Side-chain swaps in a nanobody against a manganese transport regulator

The target was the manganese transport regulator from Bacillota: MNISKEDYLKVIYELGGENDLVSNKDIAIRLDISAPSVSEMIKKLLQDGFVEHTLYQGIRLTEYGTKEAKKIRNRHLLWEFFLVEKLGYNLDEIHEEAEKLEHVTSDILEERLDRYLNYPKECPHGSKIIREE

The starting nanobody, numbered sequentially along its chain, was: QVQLVESGGGLVQAGGSLRLSCTASGRTVSSLVMAWFRQAPGKERDRVSAIGARVGETWYHDSVKGRFTISRDNAKNTVYLQMNSLKPEDTAVYYCAAIFPRGYGIGDGYDYWGQGTQVTVSS

Here is the predicted structure of the unmutated complex.
């Protein structure tokens, strides 16, 4: 399975990585991958300035990493809303579709999708869509 | 829709053992990240253990390491929490929770929750 940097950022964010330290084991569980794979990608995320490391305690998102994570998260949630509300997808079917769509969504497409959907406050599962202006 | 039903709670003496079960419907447990949480009266809900989906990595809170074991049985679509060497401090309502890998949770990072099962450890 090809797990992108974007997938890591959104999972670190969901684990509280904006404000708290996140362990590699928690990331591995949420991504459903091995711990060595997580360690390898964390080195790249450190180099790119997306995360910062606290020795022996874990990692946290930088301000830059947090912005990117929120962007990907919002795209995922907007697509879930669209798939259910406009295309009639089953709730159990939407996650995998939204996972693919989030990585290929431009800023313009996201903005117009959001407007088309009338700025929904939540995805169908109840996760809040948080917008920063 | 994923639904989770816990069972196996009860009253047990300190030093005893219990095994909690969480049976899922709607999806296979091997396709979900599964966790056990517990909440004592007046306390915040805390994660006790978790197990990854396909790869099956496990995690344990320090307070339960060496005493509790999370496992699953795909044929029964059930996740277990084996609790050994129980202490009065383990008394709580235990909840099973689940989320799709790379999903976005609604509470404590998880989407699907059972109704809970009471575990009481007497001295």
């Amino acid at each position: 399975m090809n797990i992108s940097k974007e997938d890591y950022l959104k999972v670190i964010y969901e684990l509280g990585g904006e404000n708290d330290l996140v362990s590699n084991k928690d990331i591995a569980i949420r991504l459903d991958i091995s711990a060595p794979s997580v360690s390898e990608m964390i080195k790249k995320l450190l180099q790119d300035g997306f995360v910062e490391h606290t020795l022996y305690q874990g990692i946290r998102l930088t301000e830059y990493g947090t912005k990117e994570a929120k962007k990907i998260r919002n795209r995922h949630l907007l697509w879930e809303f669209f798939l259910v509300e406009k295309l009639g997808y089953n709730l159990d079917e939407i996650h995998e579709e939204a996972e693919k769509l989030e990585h290929v969504t431009s800023d313009i497409l996201e903005e117009r999708l959001d407007r088309y959907l009338n700025y929904p406050k939540e995805c169908p599962h109840g996760s809040k869509i948080i917008r920063e202006e | 829709q994923v639904q989770l039903v816990e069972s196996g709670g009860g009253l047990v003496q300190a030093g005893g053992s219990l095994r909690l079960s969480c049976t899922a419907s709607g999806r296979t447990v091997s396709s979900l990240v599964m966790a056990w949480f517990r909440q004592a009266p007046g306390k915040e809900r805390d994660r006790v253990s978790a197990i990854g989906a396909r790869v099956g990595e496990t995690w344990y809170h320090d307070s339960v390491k060496g005493r509790f074991t999370i496992s699953r049985d795909n044929a029964k679509n059930t996740v277990y929490l084996q609790m050994n060497s129980l202490k009065p401090e383990d008394t709580a309502v235990y909840y099973c929770a689940a989320i799709f890998p790379r999903g976005y949770g609604i509470g404590d990072g998880y989407d699907y929750w059972g109704q809970g099962t009471q575990v009481t450890v007497s001295s």

Every structure and binding outcome here was computed, and nothing was measured.

The first mutant changed isoleucine 99 to histidine, arginine 102 to leucine and isoleucine 106 to phenylalanine, all in CDR3. The predicted effect was strongly negative. Arg102 had formed salt bridges with the target's Asp7 and Glu99, which leucine cannot make. His99 still rested against target Arg30, while Phe106 met His125 instead of Gly126. The lost charge was a plausible cause, though the swaps were not separated.

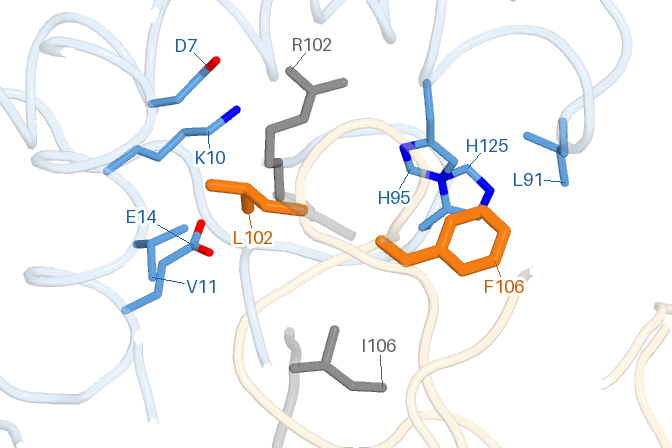
Arginine 102 to leucine and isoleucine 106 to phenylalanine near target Asp7, Lys10 and His125, with old side chains gray, new ones orange and target residues blue. Each close-up shows one of several predicted models, with close polar atoms joined by dashes; the description keeps to bonds found in a majority of the models.

Swapping phenylalanine 100 to methionine in CDR3 had an essentially neutral predicted effect. Either hydrophobic side chain could lie against the target's His95, suggesting that the ring was dispensable. The starting design remained the parent sequence.

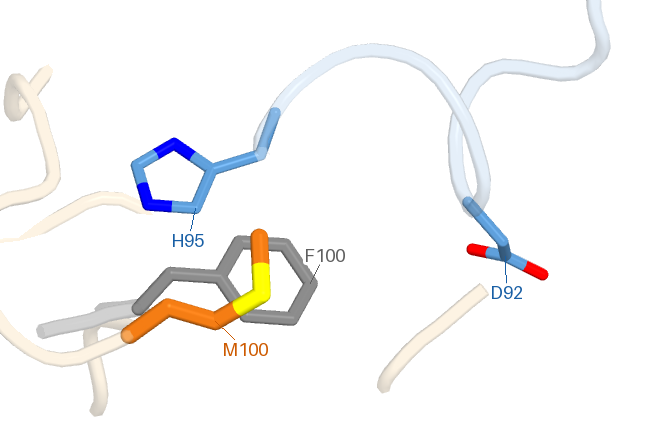
Phenylalanine 100 to methionine beside target Asp92 and His95.

Changing tyrosine 104 to aspartate in CDR3 gave a better predicted binder. The ring had contacted the target's Lys10, Glu14, Arg73, His76 and Leu77. Aspartate stayed against His76 and Leu77, added a hydrogen bond to His76 and made a backbone hydrogen bond to Arg73. A short polar group apparently suited this site, even with its charge close to the acidic Glu14 and Glu80. This mutant became the parent sequence.

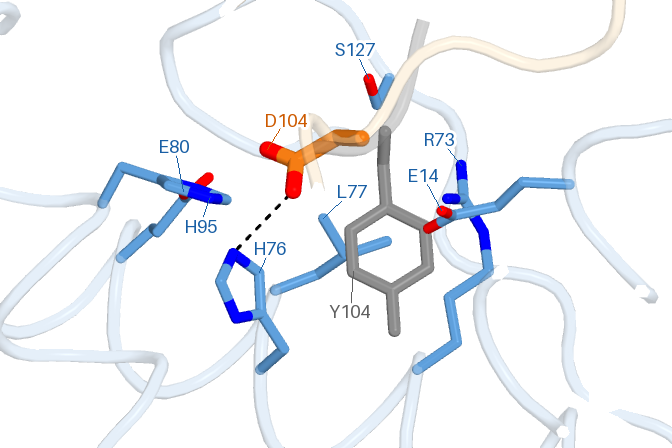
Tyrosine 104 to aspartate among target Glu14, Arg73, His76, Leu77 and Glu80.

The next mutant combined valine 33 to leucine in CDR1 with proline 101 to glycine and glycine 107 to serine in CDR3. It was a much poorer predicted binder. Leu33 reached the target's Arg30 as well as Ile29, but Gly101 lost proline's contact with Asp32 and backbone hydrogen bond to His95. Ser107 lost the backbone bond to target Glu14. Proline and glycine strongly influence backbone shape, so either CDR3 swap may have disturbed the loop.

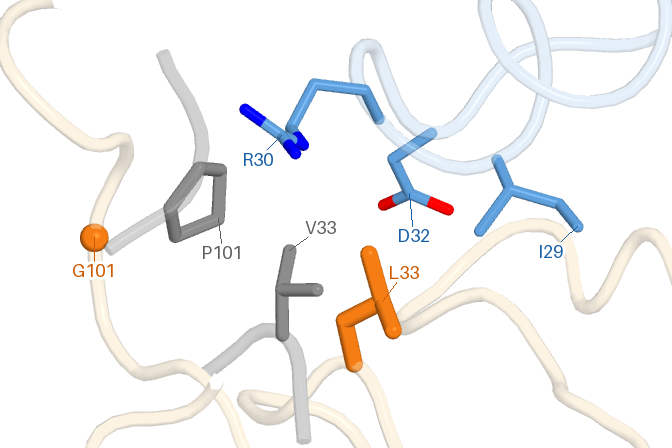
Valine 33 to leucine and proline 101 to glycine near target Ile29, Arg30 and Asp32.

With valine 55 to isoleucine in CDR2, predicted binding hardly moved. The slightly larger side chain touched the same target residues, Asp32 and Ile33, and the backbone hydrogen bond to Asp32 survived. The swap was not kept.

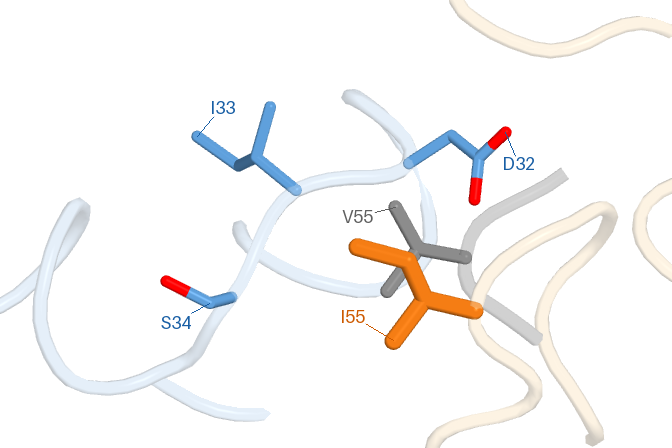
Valine 55 to isoleucine beside target Asp32, Ile33 and Ser34.

Valine 33 to isoleucine in CDR1 made a predicted binder about equal to the parent sequence, which was retained. The new side chain extended from the target's Ile29 to Arg30, but the binder's Ile99 lost touch with Arg30, so contact may simply have been redistributed.

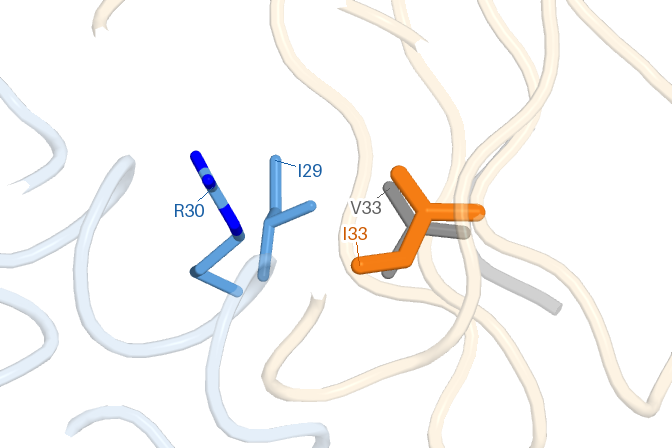
Valine 33 to isoleucine against target Ile29 and Arg30.

For valine 55 to tyrosine, the predicted effect was negligible. The ring reached the target's Ser34 in addition to Asp32 and Ile33, while the backbone hydrogen bond to Asp32 disappeared. This CDR2 position seemed to tolerate bulk without profiting from it, and valine stayed.

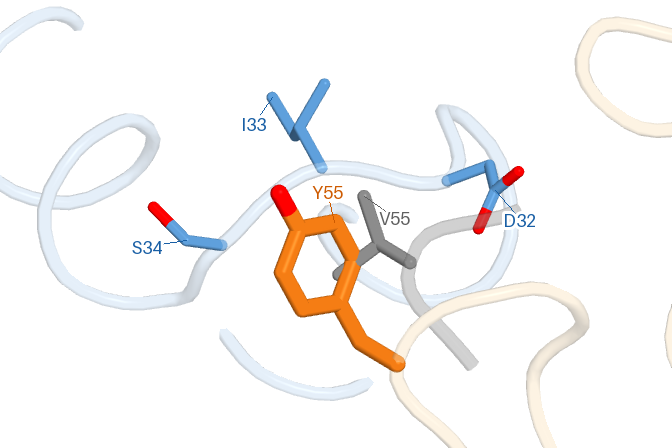
Valine 55 to tyrosine beside target Asp32, Ile33 and Ser34.

Alanine 50 to valine and glutamate 57 to glutamine in CDR2 came together with aspartate 104 to asparagine in CDR3. Their predicted effect was positive. Asn104 kept the hydrogen bonds to the target's Arg73 and His76 and gained one to Glu80. An amide can donate a hydrogen bond to a carboxylate that would repel aspartate, making this a plausible but unisolated source of the gain. Position 57 moved its hydrogen bond from the backbone of target Ala35 to that of Ile33, and position 50 still only grazed Ile29. All three swaps entered the parent sequence.

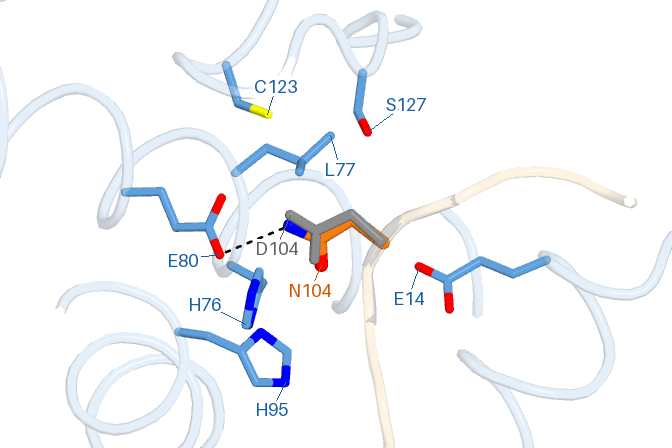
Aspartate 104 to asparagine among target Glu14, His76, Leu77 and Glu80.

A mutant carrying arginine 27 to tyrosine in CDR1, with glycine 103 to glutamine and tyrosine 112 to glutamine in CDR3, was a poorer predicted binder. Tyr27 made more contact with the target's Asp92, and Gln103 hydrogen bonded to His95. However, Gln112 lost tyrosine's bond to Asp92, and the binder's Asn104 lost its bonds to target Arg73 and His76. The new contacts seemed not to repay these losses.

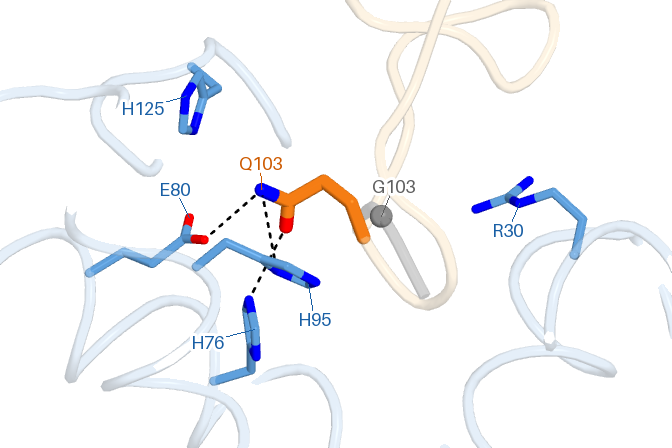
Glycine 103 to glutamine near target Arg30, His76 and His95.

Next came threonine 58 to aspartate in CDR2, with asparagine 104 to glutamine and isoleucine 106 to aspartate in CDR3. The predicted effect was sharply negative. Position 58 kept its backbone hydrogen bond to the target's Lys25. Gln104, longer by one carbon, lost the bonds to target Arg73, His76 and Glu80. Asp106 formed a salt bridge with Arg73 but gave up isoleucine's contact with Tyr13 and Glu14. Either CDR3 swap could have been costly.

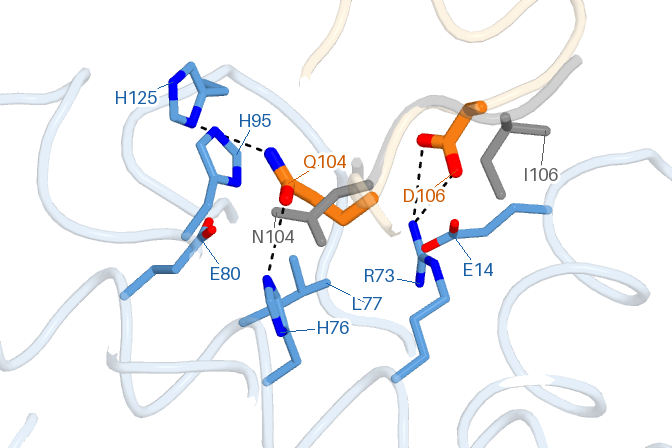
Asparagine 104 to glutamine and isoleucine 106 to aspartate near target Glu14, Arg73, His76 and Glu80.

Glycine 105 to proline in CDR3 produced a poorer predicted binder. Proline lay against the target's Glu14, but glycine's backbone hydrogen bond to Arg30 was gone, and the neighboring binder residue Asn104 lost its bonds to target Arg73 and Glu80. Proline restricts the backbone and lacks an amide hydrogen, which probably suited this stretch badly.

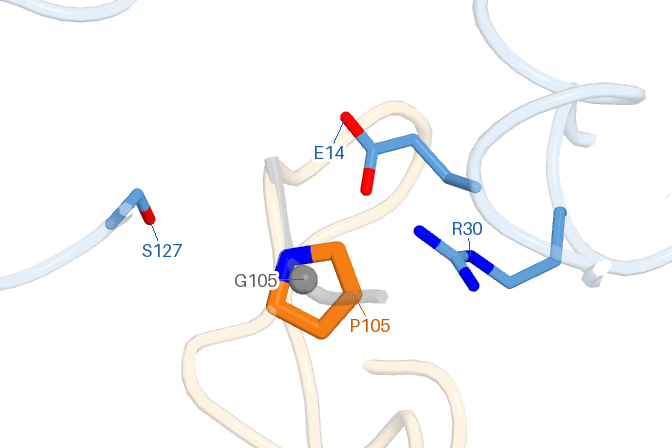
Glycine 105 to proline near target Glu14, Arg30 and Ser127.

Phenylalanine 100 to methionine, tried again on the current parent sequence, left predicted binding about level. Both side chains only brushed the target's His95, consistent with a minor role for this position. Phenylalanine was retained.

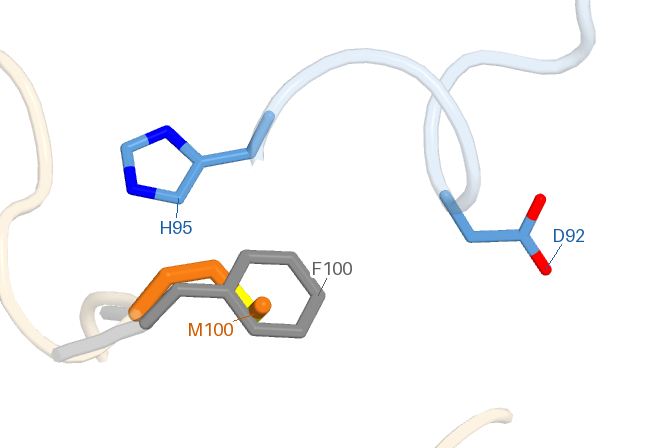
Phenylalanine 100 to methionine near target Asp92 and His95.

Swapping arginine 102 to tyrosine had a negative predicted effect. Tyrosine preserved the backbone hydrogen bonds to the target's Arg30 and His95 and still contacted Ile3, Leu31 and Glu99, but the salt bridges to Asp7 and Glu99 vanished. With little else altered, this single CDR3 swap suggested that the positive charge itself mattered.

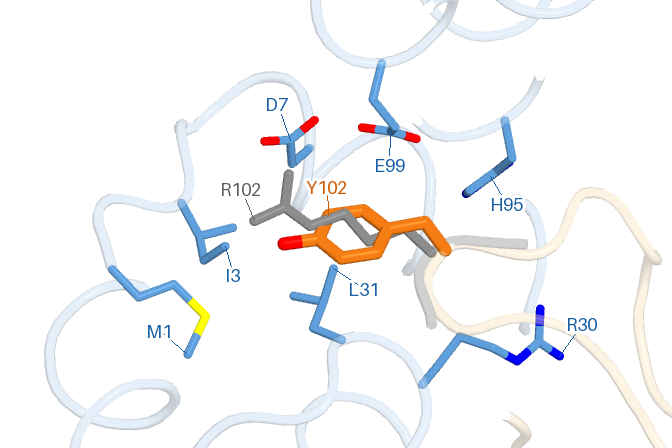
Arginine 102 to tyrosine among target Ile3, Asp7, Leu31 and Glu99.

Glycine 103 to arginine, isoleucine 106 to leucine and aspartate 111 to tryptophan, all in CDR3, together made a far poorer predicted binder. Arg103 leaned on the target's His95, while the binder's Arg102 lost its salt bridge to target Asp7. Leu106 traded contact with target Tyr13, Glu14 and Arg73 for a backbone hydrogen bond to Ser127, and Trp111 found no lasting partner. The loop appeared to have shifted, though no single swap could be blamed.

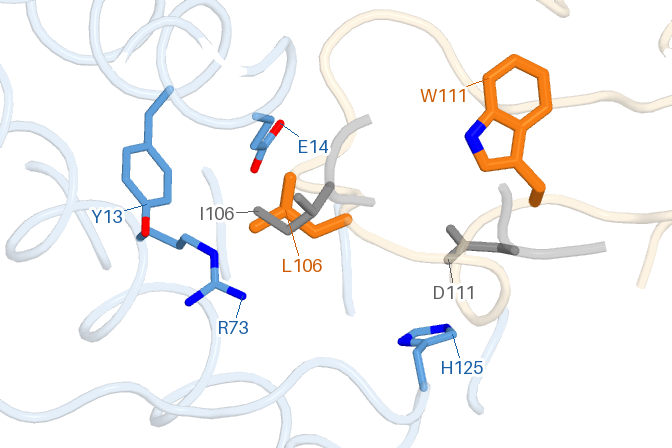
Isoleucine 106 to leucine and aspartate 111 to tryptophan, with target Tyr13, Glu14, Arg73 and His125.

The predicted effect of glycine 103 to tyrosine alone was negative. The ring settled against the target's His95, where glycine had made little contact, but the binder's Pro101 and Asn104 lost their backbone hydrogen bonds to target His95 and Arg73, respectively. As with glutamine and arginine here, a large side chain seemed to unsettle its neighbors.

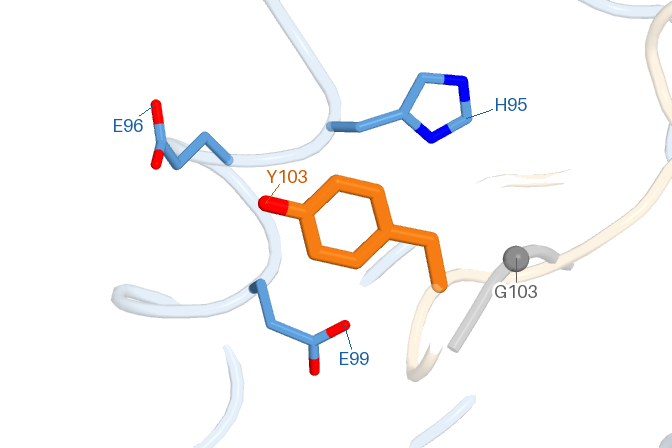
Glycine 103 to tyrosine beside target His95, Glu96 and Glu99.

The best design overall carried alanine 50 to valine, glutamate 57 to glutamine and tyrosine 104 to asparagine, the last by way of aspartate. It was a better predicted binder than the start, with moderate confidence in its modelled interface.

Its sequence was: QVQLVESGGGLVQAGGSLRLSCTASGRTVSSLVMAWFRQAPGKERDRVSVIGARVGQTWYHDSVKGRFTISRDNAKNTVYLQMNSLKPEDTAVYYCAAIFPRGNGIGDGYDYWGQGTQVTVSS

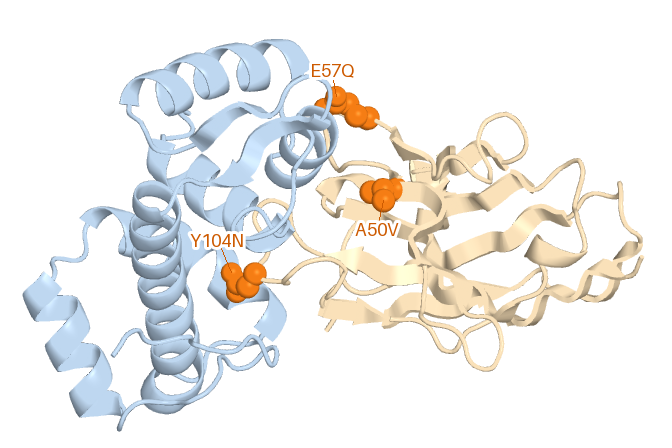
The final complex, with the target pale blue, the binder pale orange and side chains that differ from the start as orange spheres.

For this target, the predictions favored an interface carried mainly by CDR3. They favored arginine at binder position 102, pairing with the target's Asp7 and Glu99, and a short polar side chain at 104, with asparagine in the best design bonding to target His76 and Glu80. Glycine was preferred at binder positions 103 and 105. Pro101, Ile106 and Gly107 also looked worth keeping, though they were only changed in combinations. Binder positions 33, 55 and 100, facing target Ile29, Asp32 and His95 respectively, accepted other hydrophobic side chains without gain. The predictions argued against removing the charge at 102, adding bulk at 103 or placing proline at 105, and more tentatively against lengthening the side chain at 104.